Engineer: The target is 3-demethylubiquinone-9 3-methyltransferase from Bacillales: MILTMNPYLMLDGDGQAAIEFYQDALNAEVIMIQTYGDLPEQPDSPMASVNKDLILHAHLKLGEMDLMISDQCLDVDPERFPQQSGSPVTIALTTNNVEMTTEVFQKLASGGKEIAPLEKTFFSPLYGQVIDKFGITWHVTTQEESSN

The starting minibinder is: MKAEELLEIINEKFEKGKREGISPTSVFFDIYNILYDDVANGPPESAKNYRDNLQILAFAFHMAMSMIRRAQ

Co-folded model of the target and the binder:
């Protein structure tokens, strides 16, 4: 069965402002915030020029529901690193079995575009990323319950 | 780079990090530098894939952090 579905917002530098806005507007609890400034400094890295306040990953709790937020690295060479196109809203979908993940992913991919094929990952028995025919990006993942 | 290649790197580096006690943040940084170098020094197609690849990496990082929270 489907276990969870939550928004994952891929913002264009507004992550800090969005977190503050949703904390107030939605009474959201901040579970985690990591910024690019939390990463180790490497002066020779292109990340040395990245705005340190950009959100690497944020997780908010809205009662029983989750909201995830991330900024892209927008301060680096925009001609080589294309900015966001399309909707910033993506959907993280979790099922409890690989068979359902396969079926859902294949149906979502019909008329759409597979961004990452279904593969086993370090975090899931089966994960894929797809843009459906309506232009919506989905992260489809599997979380099987432990039998032990 | 292609998404398949990135997922292979993600799996290898996050699994090694778990075995060796390297934080998910350090692993993310290592992979991000690889993606950046691929776009900066590689063919134009790497830049075309950058946004999608960054979304994959960001999702993998979220999952790594979630696994740590659940283990605590």

Analyst: Every structure and outcome here is predicted, and none is measured.

Engineer: In the first trial, is F14R/I56F neutral for binding?

Analyst: No, it's predicted to be highly detrimental. Binder F14, in helix 1, rests against target F122, and binder I56, in helix 3, against target A116. The variant cannot be placed reliably. Added charge or bulk may spoil these hydrophobic contacts.

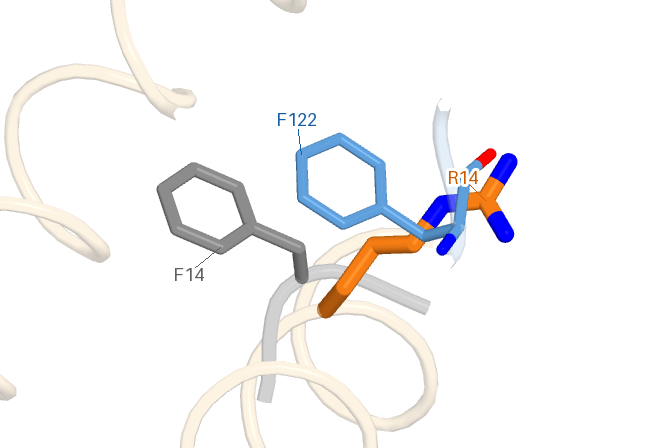
F14R overlaid on the earlier pose near target F122, with the old side chain gray, the new orange and target residues blue. Dashes in these pictures mark polar contacts in a single prediction; the description keeps to bonds found in a majority of the models.

Engineer: Would I56V/F61R, in helix 3, be a gain or a loss?

Analyst: Neither, as modelled, so it isn't kept. The shorter valine only grazes target A116. Arginine retains the ring's contact with target L56 and trades H57 for a hydrogen bond to Q34, perhaps offsetting the lost packing.

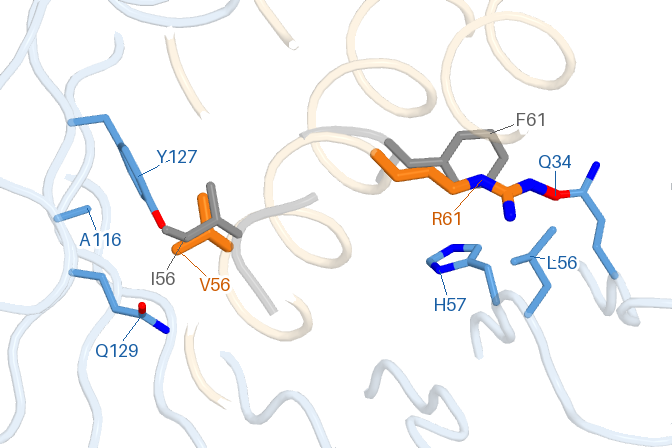
I56V/F61R with target Q34, L56, H57 and A116.

Engineer: How would you label A47V/R51L, in helix 3: gain, loss or neutral?

Analyst: A predicted loss. Position 47 hardly reaches the target either way, while leucine keeps arginine's contact with target Q84 and adds F81. These contacts don't explain the decline.

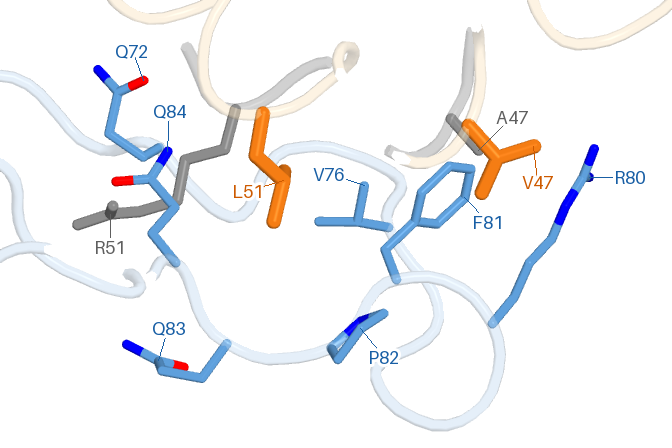
A47V/R51L with target R80, F81 and Q84.

Engineer: Is L7Y/M67L worse at binding than the running best?

Analyst: Yes, it's predicted to be worse. Binder L7, in helix 1, meets target Y127, and binder M67, in helix 3, meets target F122 and F123. The variant has no trustworthy pose, but either shape change might disturb this aromatic patch.

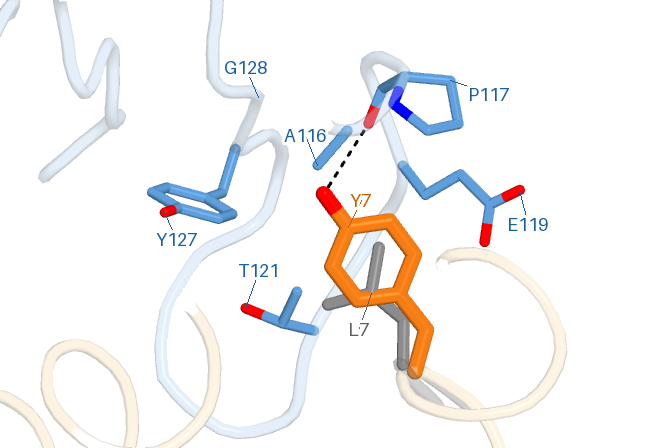
L7Y with target A116, T121 and Y127.

Engineer: Is N11Y/A60L a neutral change?

Analyst: No, predicted binding falls sharply, and the pose is uncertain. In helix 1, N11 hydrogen-bonds to the target backbone at K120 and F122. In helix 3, A60 sits against target F122 and F123. Larger residues may break those bonds or crowd the rings.

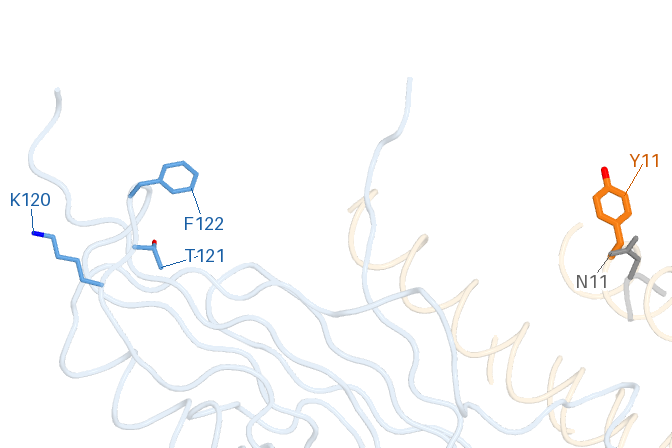
N11Y with target K120, T121 and F122.

Engineer: Would Q55R/S66E, in helix 3, help or hurt?

Analyst: It's a large predicted gain and becomes the running best. Arginine keeps glutamine's contact with target M10, adds T90, and hydrogen-bonds to T137 and the S87 backbone. Serine had no stable partner, and glutamate just brushes target H59. Arginine's reach may help, but this trial doesn't separate the mutations.

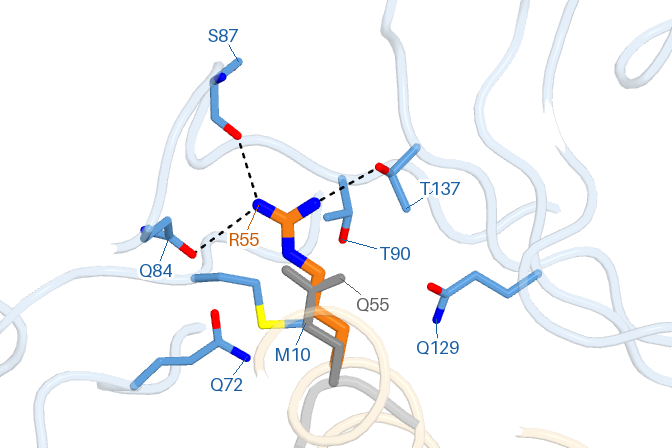
Q55R with target M10, S87, T90 and T137.

Engineer: Is H62S, in helix 3, a gain, a loss or neutral?

Analyst: A computed gain, and it is carried forward. Histidine touched target Y8, H57 and M68, hydrogen-bonding to H57. Serine gives up M68 but bonds to both Y8 and H57, suggesting that a small hydroxyl fits these polar rings better.

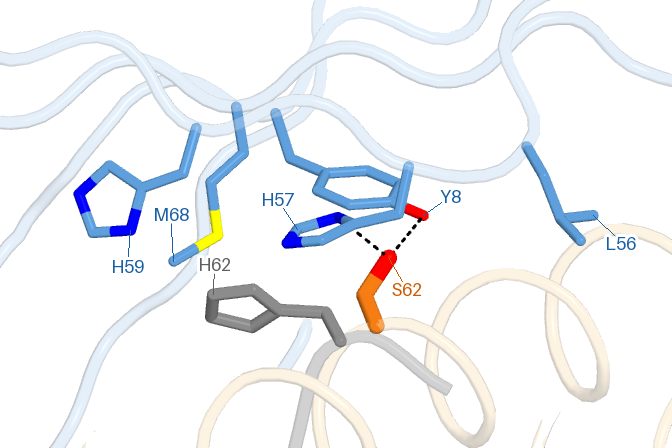
H62S with target Y8, H57 and M68.

Engineer: Does F29K/Y50S bind worse than the running best?

Analyst: Yes, far worse in the prediction, with no dependable pose. In helix 2, F29 lies against target L39, Q42, S45 and M47. In helix 3, Y50 meets target F81. Removing both rings probably sacrifices hydrophobic packing.

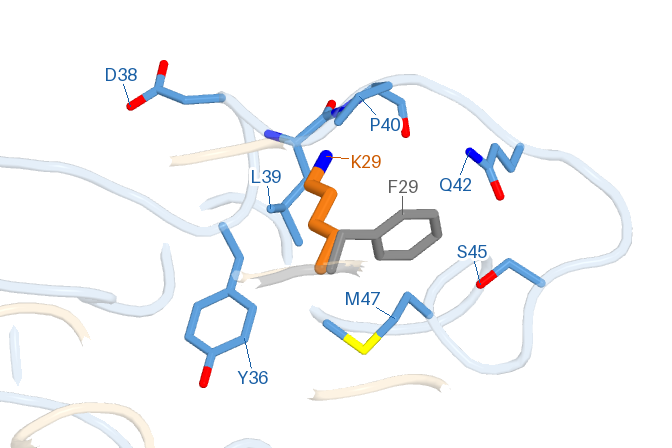
F29K overlaid on the earlier pose near target L39, Q42, S45 and M47.

Engineer: Is A40E/R69E neutral as far as binding goes?

Analyst: Yes, it's predicted to be about neutral and isn't kept. In helix 2, glutamate forms a salt bridge with target R80, which alanine only skimmed. In helix 3, position 69 keeps target M32 but loses I31. The effects may cancel, or both may be small.

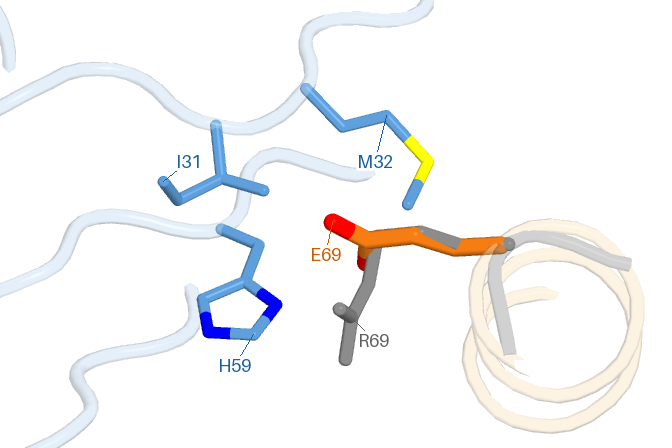
R69E with target I31, M32 and H59.

Engineer: Would E66L be a gain or a loss?

Analyst: A predicted loss. In the running best, this helix 3 glutamate now hydrogen-bonds to target H57 and H59 and touches M68. Leucine retains only M68, so the bonds to the histidines probably matter.

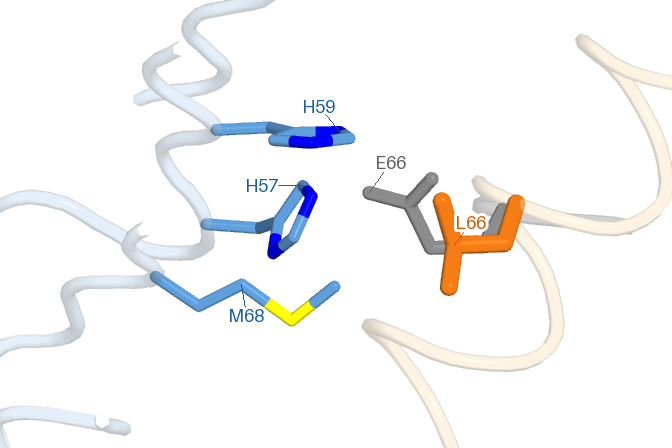
E66L with target H57, H59 and M68.

Engineer: How would you label D52M/R55D, in helix 3?

Analyst: A loss, as computed. Methionine stays against target I115 but forfeits the salt bridge to K113. Aspartate at 55 keeps target M10 but loses the bonds to T137 and the S87 backbone. Either mutation could be responsible.

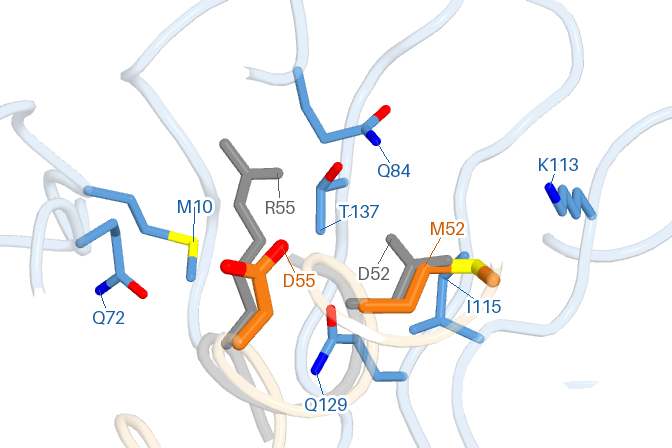
D52M/R55D with target M10, K113, I115 and T137.

Engineer: Is E66M worse than the running best?

Analyst: Yes, weaker binding is expected. Methionine touches target H59 but replaces neither of glutamate's hydrogen bonds to the histidines. As with leucine, nonpolar contact seems a poor substitute.

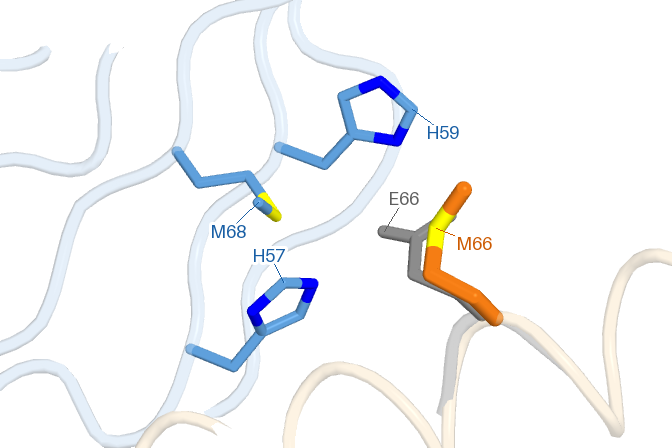
E66M with target H57, H59 and M68.

Engineer: Is T25H/A58I a neutral change?

Analyst: No, it's predicted to be beneficial and becomes the running best. In helix 2, histidine keeps threonine's contact with target L39, adds D38 and hydrogen-bonds to Q34. In helix 3, alanine's backbone bond to target Y8 gives way to isoleucine packing against Q72. Both larger residues may fill spare room, though their separate contributions are unknown.

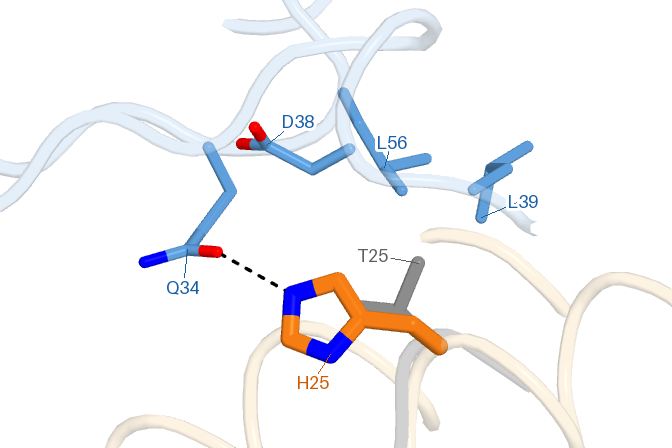
T25H with target Q34, D38 and L39.

Engineer: Would F28Y/V39K, in helix 2, be a gain or a loss?

Analyst: A modelled loss. Tyrosine keeps the packing against target Y36, L39 and L56 and adds a hydrogen bond to that Y36. Lysine keeps target F81 and adds a salt bridge to D75. However, neighbouring binder residues lose contacts with target P46 and V76, and burying polar groups may cost more than the new bonds return.

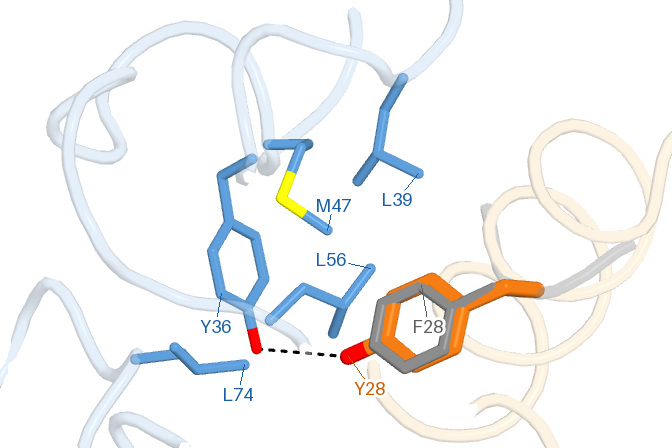
F28Y with target Y36, L39 and L56.

Engineer: Is R55N a gain, a loss or neutral?

Analyst: Neutral in the prediction, so arginine stays. Both residues touch target M10 and hydrogen-bond to Q72, while asparagine swaps the S87 backbone for Q129. Length therefore seems dispensable here when other hydrogen bonds are available.

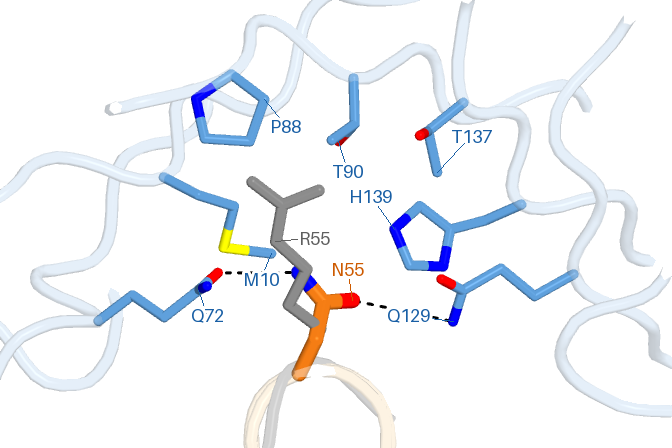
R55N with target M10, Q72 and Q129.

Engineer: Is S62N worse at binding than the running best?

Analyst: Yes, it's computed to be worse. Asparagine touches and hydrogen-bonds to target Y8 and H57 just as serine does, so those contacts don't explain it. Since histidine also trails serine, space may be tight.

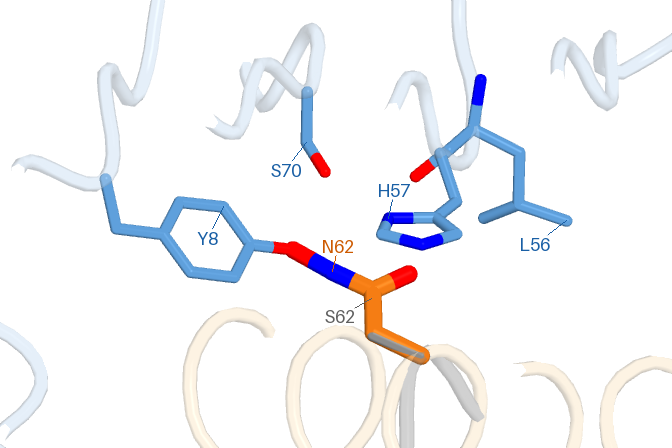
S62N with target Y8 and H57.

Engineer: Is S26V, in helix 2, neutral for binding?

Analyst: Yes, predicted binding is comparable, and serine stays. Valine settles against target P40, which serine scarcely reaches, but that contact apparently adds little.

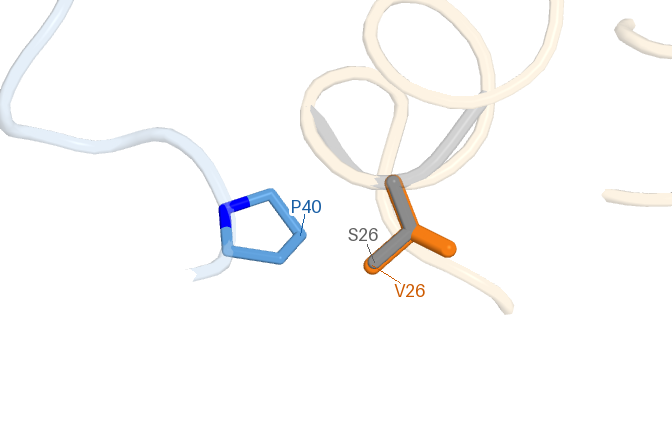
S26V with target P40.

Engineer: Which design is best overall?

Analyst: The one carrying T25H/Q55R/A58I/H62S/S66E. It has a confidently modelled interface and is predicted to bind far better than the start: MKAEELLEIINEKFEKGKREGISPHSVFFDIYNILYDDVANGPPESAKNYRDNLRILIFAFSMAMEMIRRAQ

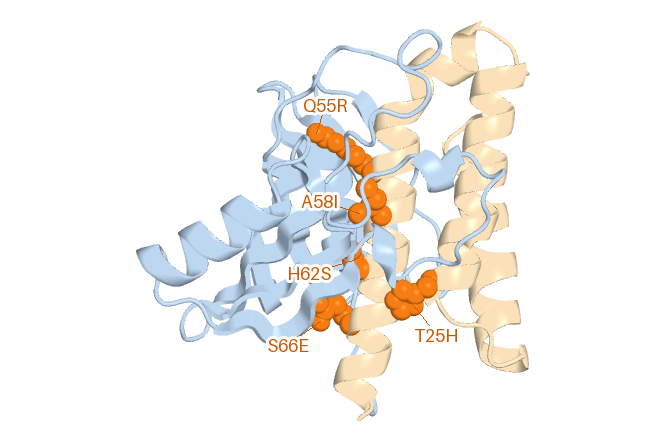
The final complex, with the target pale blue, the binder pale orange and side chains that differ from the start as orange spheres.

Engineer: What does this target want from a binder?

Analyst: The predictions favor well-fitted polar residues amid hydrophobic packing. The clearest evidence is in helix 3: a small hydroxyl at 62 for target Y8 and H57, and glutamate at 66 for target H57 and H59. Position 55 suits arginine or asparagine, lying against target M10 while hydrogen-bonding nearby. Histidine at 25 and isoleucine at 58 are favored as a pair.

Around these, binder L7, F14, F59, A60 and M67 cover the target's F122, F123 and Y127 patch, with binder N11 bonding to the adjacent backbone. Binder F28 and F29 cover the region around target L39 and M47, and binder V39 and Y50 meet target F81. Support for these comes from paired mutations, or from contacts alone for F59.

The predictions argue against larger residues at 62, nonpolar ones at 66 and, less certainly, charge or extra bulk in the hydrophobic patches. An added salt bridge or contact does not by itself ensure better predicted binding.